Substitutions in a minibinder against a family 25 glycosyltransferase

The target is a family 25 glycosyltransferase (LPS biosynthesis protein) from Hyphomicrobiales.

Target sequence: MIDADRNVPVHIINLDRDAERLKTFMHRNDFLQVVRPDAVEGRNLDRDELARTGMIHRDLRYTNPALGNAHSHVGLWTKAADEDVCVTIAEDDAIFSRDFHAGARAVLDALPSDWDVVLWGVNFDAFLWLEVVEGVRCKLQFEQDDLRARVAEFRDRAGLNVPLRLRHSFGVMAYTVSALGARNLMKICLPLSNQLIGFPGYGVVIENNTIDAAMNAAYPSLKAFVCIPPLAISENRHESSTIQGAK

Starting minibinder sequence: MKKIENVLARGEFEFKGKKYALIIAFDKEKNAVVQYLAPIEEPPEELKEKFEFEVDENGFLVLKKK

Computed backbone of the complex, before any changes:
């Protein structure tokens, strides 16, 4: 399946009202084949129906924007599982390396046959927990200011990209999920609940308040990988998803 | 260890009782983004030239005595 689908399009998560974000994404990533699935704003989702069908617990405290984002990701997991294909998913703030096609092919060809998910990028204002070799854990810290200053160099430079085993991260700006991985993500993450999630390296417990937090809790139970060096980044100097709900 | 320019990310780990850094950096000569391992403590001389990092057929980094 992987070899037959190496050149799959990138499915962007983007709301109709965010047309300027779509234009910026398309301009920045003009070398990608992009598909834009229909998206439902979270305020227009029927939470009773989502609870009845098993996407959420009825008491889920996601904000409406977080629910809409989660619904878009889960819809694409459903597509991957139902069609028995890999799906590449991006959020509309992702900036891809121009080497993405070649780098992603190298990484996907190197994965074990039963892989679940590979992240092409992570939030670089947080720690990335990975394994350098099996059983040897490493906490990777990015040079945030240097990366923000060098986005153009990141975009235009080739790399030697390898998958490393993923333990914990923030951010789901760009990833590929296998059909098996989509089924496993849905099995572990759904129904979405108000569970508390430990995040190594911060010494805190976070509430599940966004889909990337739910996925982070699942990575240790998955054959999850991260692309090193990354093939996608975001410029956001935003507070992490763990902070956005602390109003 | 040599001063590494253009470091983009750094992490530390232990392997077989020794400390190492995983470093992602921009390599000006290759015009590429690369990753490598650097010992943090000065290892015995016989290990410095024989220690290597290799990607196996499944894409995992493997520490190997050269």
């Amino acid at each position: 399946m992987i070899d037959a689908d190496r050149n799959v399009p990138v499915h962007i998560i983007n709301l109709d009202r965010d047309a300027e974000r779509l234009k910026t994404f398309m301009h920045r990533n003009d070398f990608l084949q992009v598909v834009r699935p229909d998206a439902v704003e979270g305020r227009n989702l029927d939470r009773d129906e989502l609870a009845r069908t098993g996407m959420i617990h009825r008491d889920l405290r996601y904000t409406n924007p977080a629910l809409g984002n989660a619904h878009s990701h889960v819809g694409l997991w459903t597509k991957a599982a139902d069609e028995d294909v890999c799906v590449t998913i991006a959020e509309d703030d992702a900036i891809f390396s121009r080497d993405f096609h070649a780098g992603a092919r190298a990484v996907l060809d190197a994965l074990p046959s039963d892989w679940d998910v590979v992240l092409w990028g992570v939030n670089f204002d947080a720690f990335l927990w990975l394994e350098v070799v099996e059983g040897v854990r490493c906490k990777l810290q990015f040079e945030q200011d240097d990366l923000r200053a060098r986005v153009a160099e990141f975009r235009d430079r080739a790399g030697l990209n390898v998958p490393l085993r993923l333990r914990h991260s923030f951010g789901v700006m760009a990833y590929t999920v296998s059909a098996l991985g989509a089924r496993n993500l849905m099995k572990i993450c759904l129904p979405l609940s108000n569970q508390l999630i430990g995040f190594p390296g911060y010494g805190v417990v976070i509430e599940n308040n966004t889909i990337d937090a739910a996925m982070n809790a699942a990575y240790p139970s998955l054959k999850a990988f991260v692309c090193i060096p990354p093939l996608a980044i975001s410029e956001n100097r935003h507070e992490s998803s763990t902070i956005q709900g602390a109003k | 260890m040599k001063k590494i320019e253009n470091v983009l990310a750094r992490g530390e780990f232990e392997f077989k009782g020794k400390k190492y850094a995983l470093i992602i950096a921009f390599d000006k000569e290759k015009n590429a983004v690369v990753q490598y391992l650097a010992p943090i403590e000065e290892p015995p001389e016989e290990l410095k030239e024989k220690f290597e990092f290799e990607v196996d057929e499944n894409g995992f980094l493997v520490l190997k005595k050269k």

All structures and effects on binding described here are computed by a predictive model, and none has been measured.

The first candidate carries F51L, in a binder loop where Phe51 has no consistent contact with the target. It ranks higher than the starting design and becomes the reference, the design on which further substitutions are made and against which they are compared. Leu51 rests against the target's Val132 and Val133, and the binder's Leu22 gains a contact with target Leu130. A smaller, branched side chain probably fits beside the two valines more easily than a rigid ring.

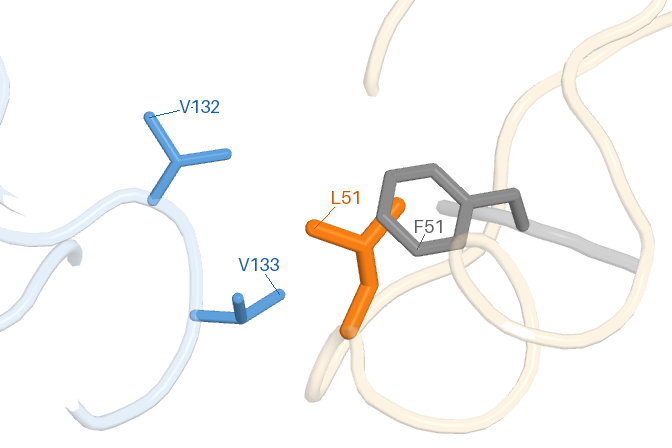
F51L beside target Val132 and Val133, with the old side chain in gray, the new one in orange and target residues in blue. Here and below, any dashes link polar atoms that lie close in one sampled model; the description keeps to bonds found in a majority of the models.

K66R changes the binder's C-terminal lysine, which only grazes target Asp109. The ranking is essentially unchanged, and Lys66 stays. Arginine makes the same marginal contact, while the one between binder Leu22 and target Leu130 is lost. The chain end may be too mobile for either positive side chain to pair firmly with the aspartate.

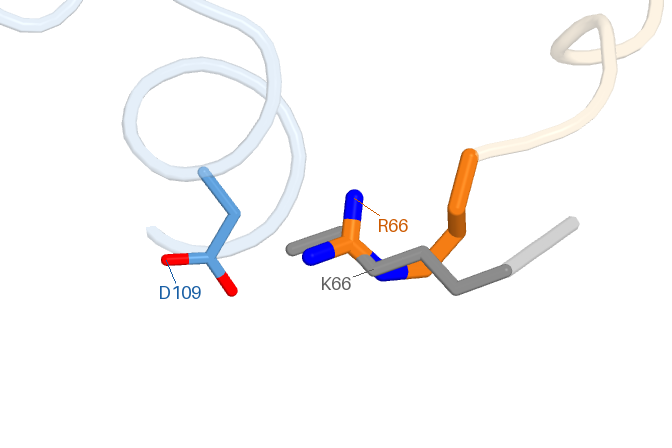
K66R with target Asp109.

F13M falls in the binder's first strand, where Phe13 lies against target Val132, Val136 and Cys138. The substitution is computed to be strongly unfavorable and is dropped. The binder can no longer be placed reliably on the target, so Met13 has no contacts to interpret. Since methionine is also hydrophobic, the patch seems to need something more specific, perhaps the flat, rigid phenyl ring.

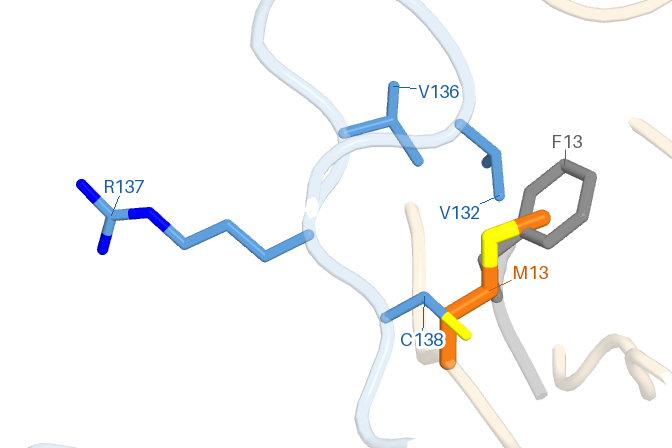
F13M with target Val132, Val136, Arg137 and Cys138.

F13K+N31W+V62G replaces the same phenylalanine, together with Asn31, which brushes target Arg157, and Val62, which sits against target Leu160. This candidate ranks far lower than the reference and is set aside. No dependable binding geometry emerges. A charge in the nonpolar patch around Phe13 is a plausible cause, but glycine also removes a contacting side chain and tends to weaken strands, and the effects cannot be separated.

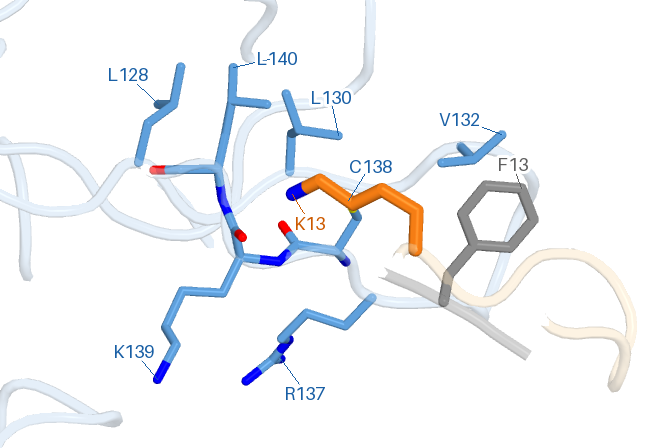
F13K and its target surroundings, including Leu130, Val132, Cys138 and Leu140.

In F13D+L22M+V62Y, three hydrophobic binder residues change: Phe13 on its valine and cysteine patch, Leu22 against target Leu130 and Leu140, and Val62 against target Leu160. The combination is predicted to destabilize the complex greatly and is not kept. The binder's position becomes uncertain. Burying aspartate would be expected to cost a great deal, although the other two substitutions may contribute.

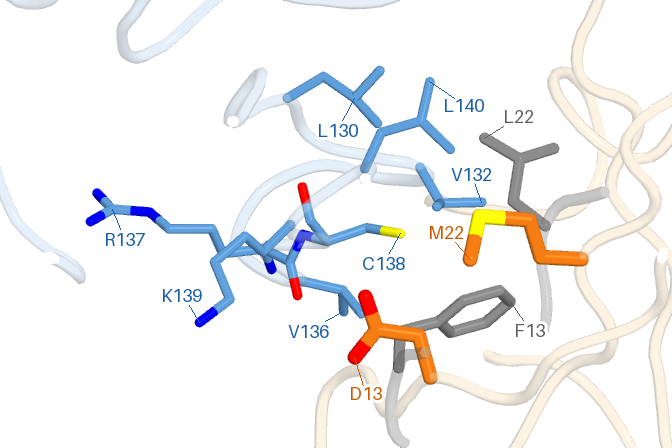
F13D+L22M among target residues including Leu130, Val132, Val136, Cys138 and Leu140.

Another candidate combines A9Y+A32I+L51Y. In the reference, Ala9 sits against target Leu140 and Phe142, Ala32 skims the target loop from Arg157 to Gly159, and Leu51 meets target Val132 and Val133. The ranking falls steeply, so the reference stands. With no reliable model of the complex, the cause is open. Tyrosine may be too large for the space Ala9 fills, or it may undo the fit that leucine achieves at position 51.

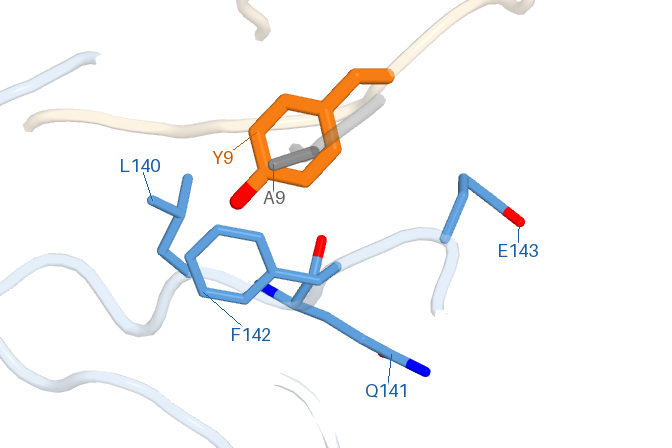
A9Y with target Leu140, Gln141, Phe142 and Glu143.

N31W is next made alone, replacing the third-strand asparagine that lightly touches target Arg157. Its computed effect is about neutral, and it is not carried forward. Trp31 lies against target Phe154, Arg157 and Pro229. The backbones of binder Asp27 and Lys28 gain hydrogen bonds to Arg157, and binder Leu8 reaches target Asp146. However, binder Asn6 and Val33 lose their packing against target Arg150 and Pro229, respectively, so gains and losses may cancel. The result also points to F13K or V62G as the likelier problem in the earlier combination.

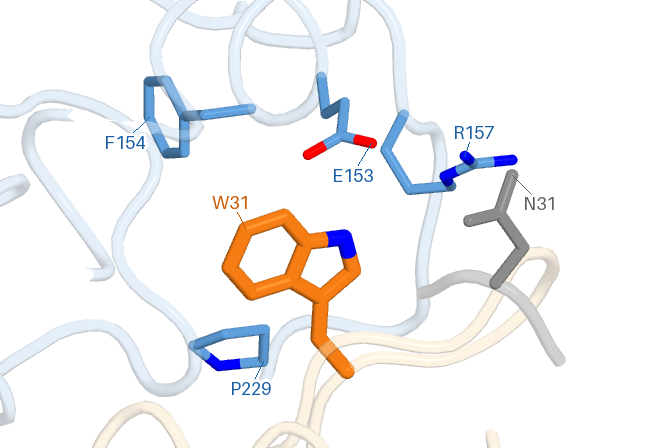
N31W with target Glu153, Phe154, Arg157 and Pro229.

L61F enlarges a residue in the binder's fifth strand that makes only glancing contact with target Val162. The candidate ranks level with the reference, which keeps Leu61. Phe61 finds no lasting partner, and binder Asn6, Leu22 and Leu63 lose their packing against target Arg150, Leu130 and Val162, respectively. Position 61 appears too peripheral for extra bulk to help.

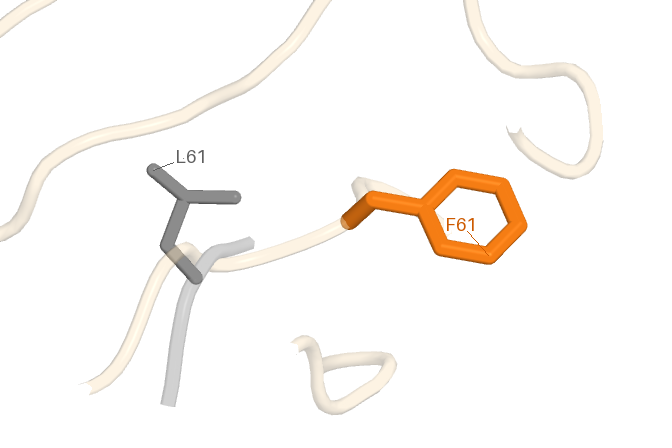
L61F, with no target residue near enough to be drawn.

F26W+A32K+A38E alters the binder's second and third strands. Phe26 lies against target Arg150, Glu153 and Arg157, Ala32 skims target Arg157 to Gly159, and Ala38 has no regular target contact. Together the substitutions are computed to be favorable, and all three join Leu51 in the new reference. Trp26 keeps Glu153 and Arg157 but not Arg150, Lys32 just reaches target Ala158, and Glu38 still has no steady partner. Binder Leu22 also loses target Leu130. These contacts do not explain the gain, and no single substitution can be credited.

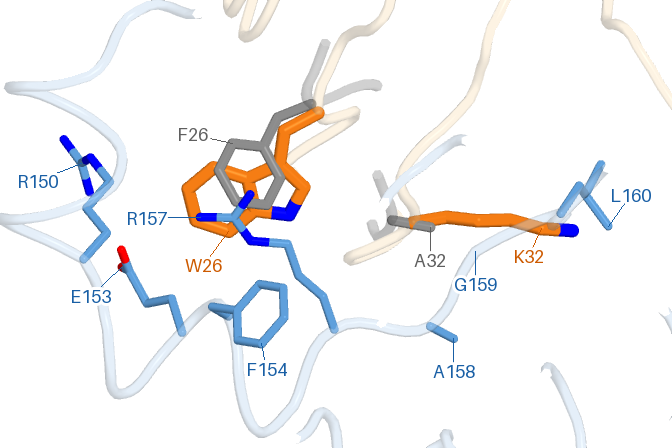
F26W+A32K with target residues including Arg150, Glu153, Arg157 and Ala158.

K50F puts an aromatic ring in the binder's helix, where Lys50 leans on target Val133. A large destabilization of the complex is predicted, and lysine is retained. The variant has no trustworthy placement on the target. Lysine may suit this site because its flexible hydrocarbon stem can cover the valine while its charged tip stays in water, which phenylalanine cannot imitate.

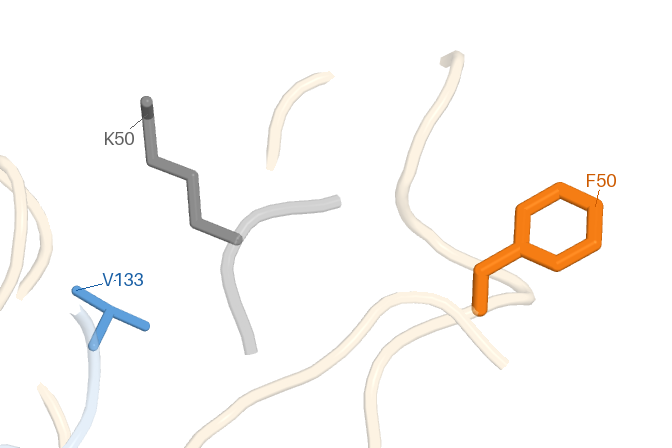
K50F with target Val133.

F13W+L51Y+F53M changes three binder residues around one hydrophobic surface. Phe13 touches target Val132, Val136 and Cys138, Leu51 now touches only Val133, and the loop residue Phe53 touches Val132, Val162 and Leu164. The candidate ranks much lower and is discarded. Its binding geometry is too uncertain to read. Crowding by the larger side chains at positions 13 and 51 is one possible reason.

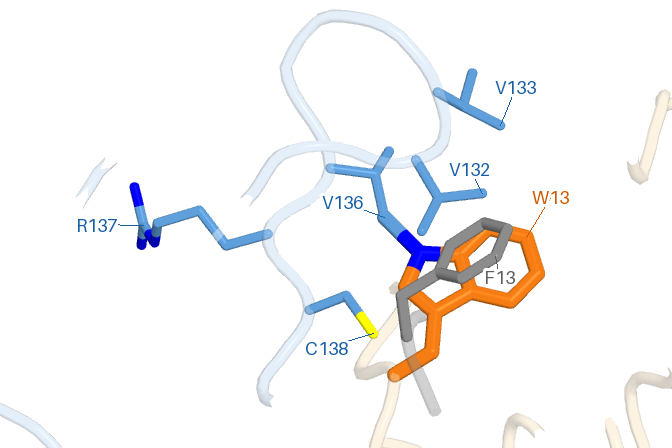
F13W with target Val132, Val133, Val136, Arg137 and Cys138.

F53M by itself removes the ring that contacts target Val132, Val162 and Leu164. It is predicted to stabilize the complex, and this candidate becomes the reference. Met53 holds on to Val162 and Leu164 but leaves Val132. Elsewhere, binder Ile24 gains target Leu140, and binder Leu8 loses target Leu147. A flexible side chain may let the binder's sheet settle better against the target. The preceding candidate's drop therefore probably involves F13W, L51Y or both.

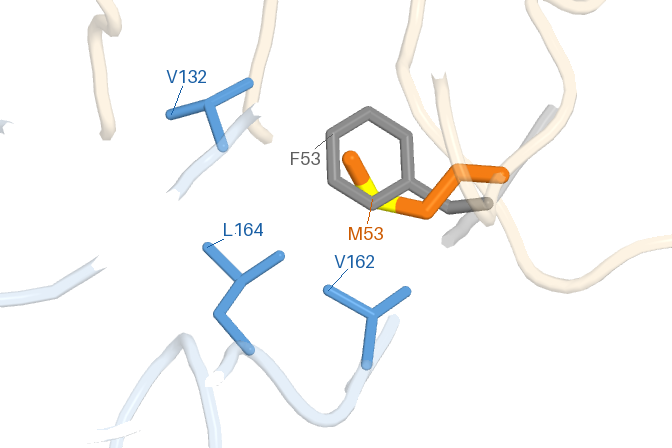
F53M with target Val132, Val162 and Leu164.

K50E reverses the charge of the helix residue that rests on target Val133. It is computed to be highly unfavorable and is not adopted. Glu50 makes no consistent contact, and the binder shifts. Its Val33 loses backbone hydrogen bonds to target Ala158 and Leu160, and its Ile24 leaves target Leu140. New contacts from binder Leu8 to target Leu147 and from binder Gln35 to target Ile228 evidently do not compensate. Taken with K50F, this suggests that the site depends on lysine's long flexible stem, its positive charge or both.

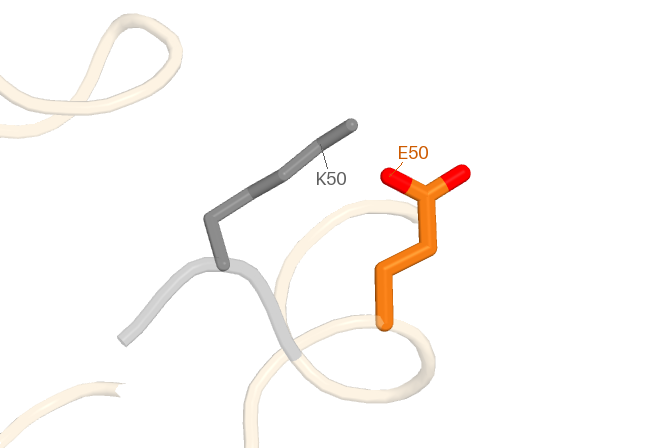
K50E, with no target residue within drawing distance.

V34T swaps a methyl group for a hydroxyl in the binder's third strand, where Val34 only brushes target Leu160. The candidate ranks far lower, so valine stays. Thr34 has no stable target contact. Its neighbor Val33 loses the backbone hydrogen bond to Leu160, and binder Ile24 and Met53 lose target Leu140 and Leu164, respectively. In exchange, binder Leu8 meets target Leu147, binder Lys32 meets target Ala158, and binder Gln35 hydrogen-bonds to the backbone of target Ile228. Because threonine and valine are similar in shape, the added polarity probably disturbs how this strand is seated.

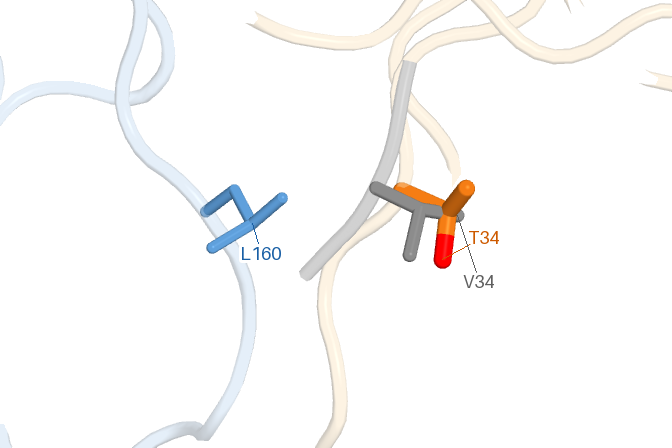
V34T with target Leu160.

K32Q removes the charge from binder Lys32, which in the current reference lies along target Leu160. Predicted stability hardly changes, and the reference is kept. Gln32 makes the same contact, and binder Asn31 now rests against target Arg157. A positive charge seems unnecessary here, as either side chain can offer its stem to the leucine.

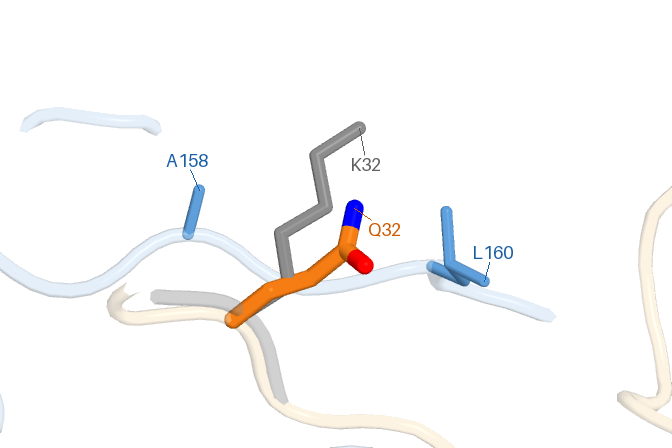
K32Q with target Ala158 and Leu160.

The best design overall carries F26W+A32K+A38E+F51L+F53M. It ranks far higher than the starting design, and its interface is predicted with confidence.

Final sequence: MKKIENVLARGEFEFKGKKYALIIAWDKEKNKVVQYLEPIEEPPEELKEKLEMEVDENGFLVLKKK

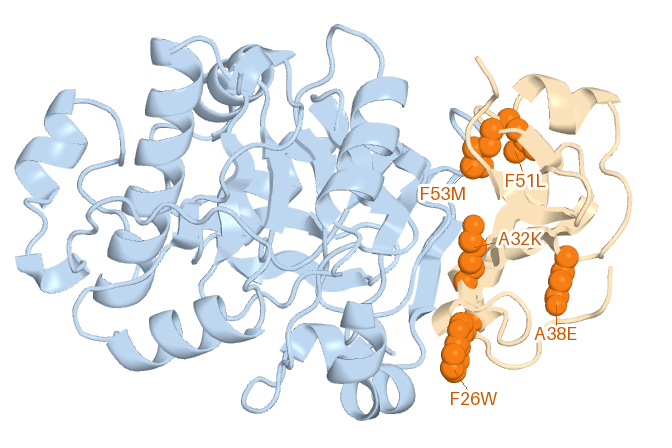
The whole final complex, with the target in pale blue, the binder in pale orange and side chains that differ from the start as orange spheres.

Against this target, the predictions favor a binder anchored by backbone hydrogen bonds from two strands. Binder Leu8 and Arg10 pair with target Glu143 and Gln141, and binder Val33 pairs with target Ala158 and Leu160, supported by a hydrogen bond from binder Gln35 to the Leu160 backbone. Nonpolar side chains fill in around these anchors: the binder's small Ala9 against target Leu140 and Phe142, its Ile24 against Leu140 and Ile228, and its Phe13 against Val132, Val136 and Cys138. In the binder's loop, leucine at 51 and methionine at 53 are each preferred to phenylalanine. Lysine is favored at 50 and valine at 34, while position 32 accepts lysine or glutamine. Trp26, against target Arg157, is supported only as part of a set with Lys32 and Glu38.

The predictions argue against replacing Phe13, even with methionine, against a phenyl ring or a negative charge at 50, and against a polar group at 34, however slight that residue's own contact. Tyrosine at 9 or 51 is suspect, though seen only in combinations. Larger side chains at binder positions 31, 61 and 66 bring no computed benefit, even when they add contacts.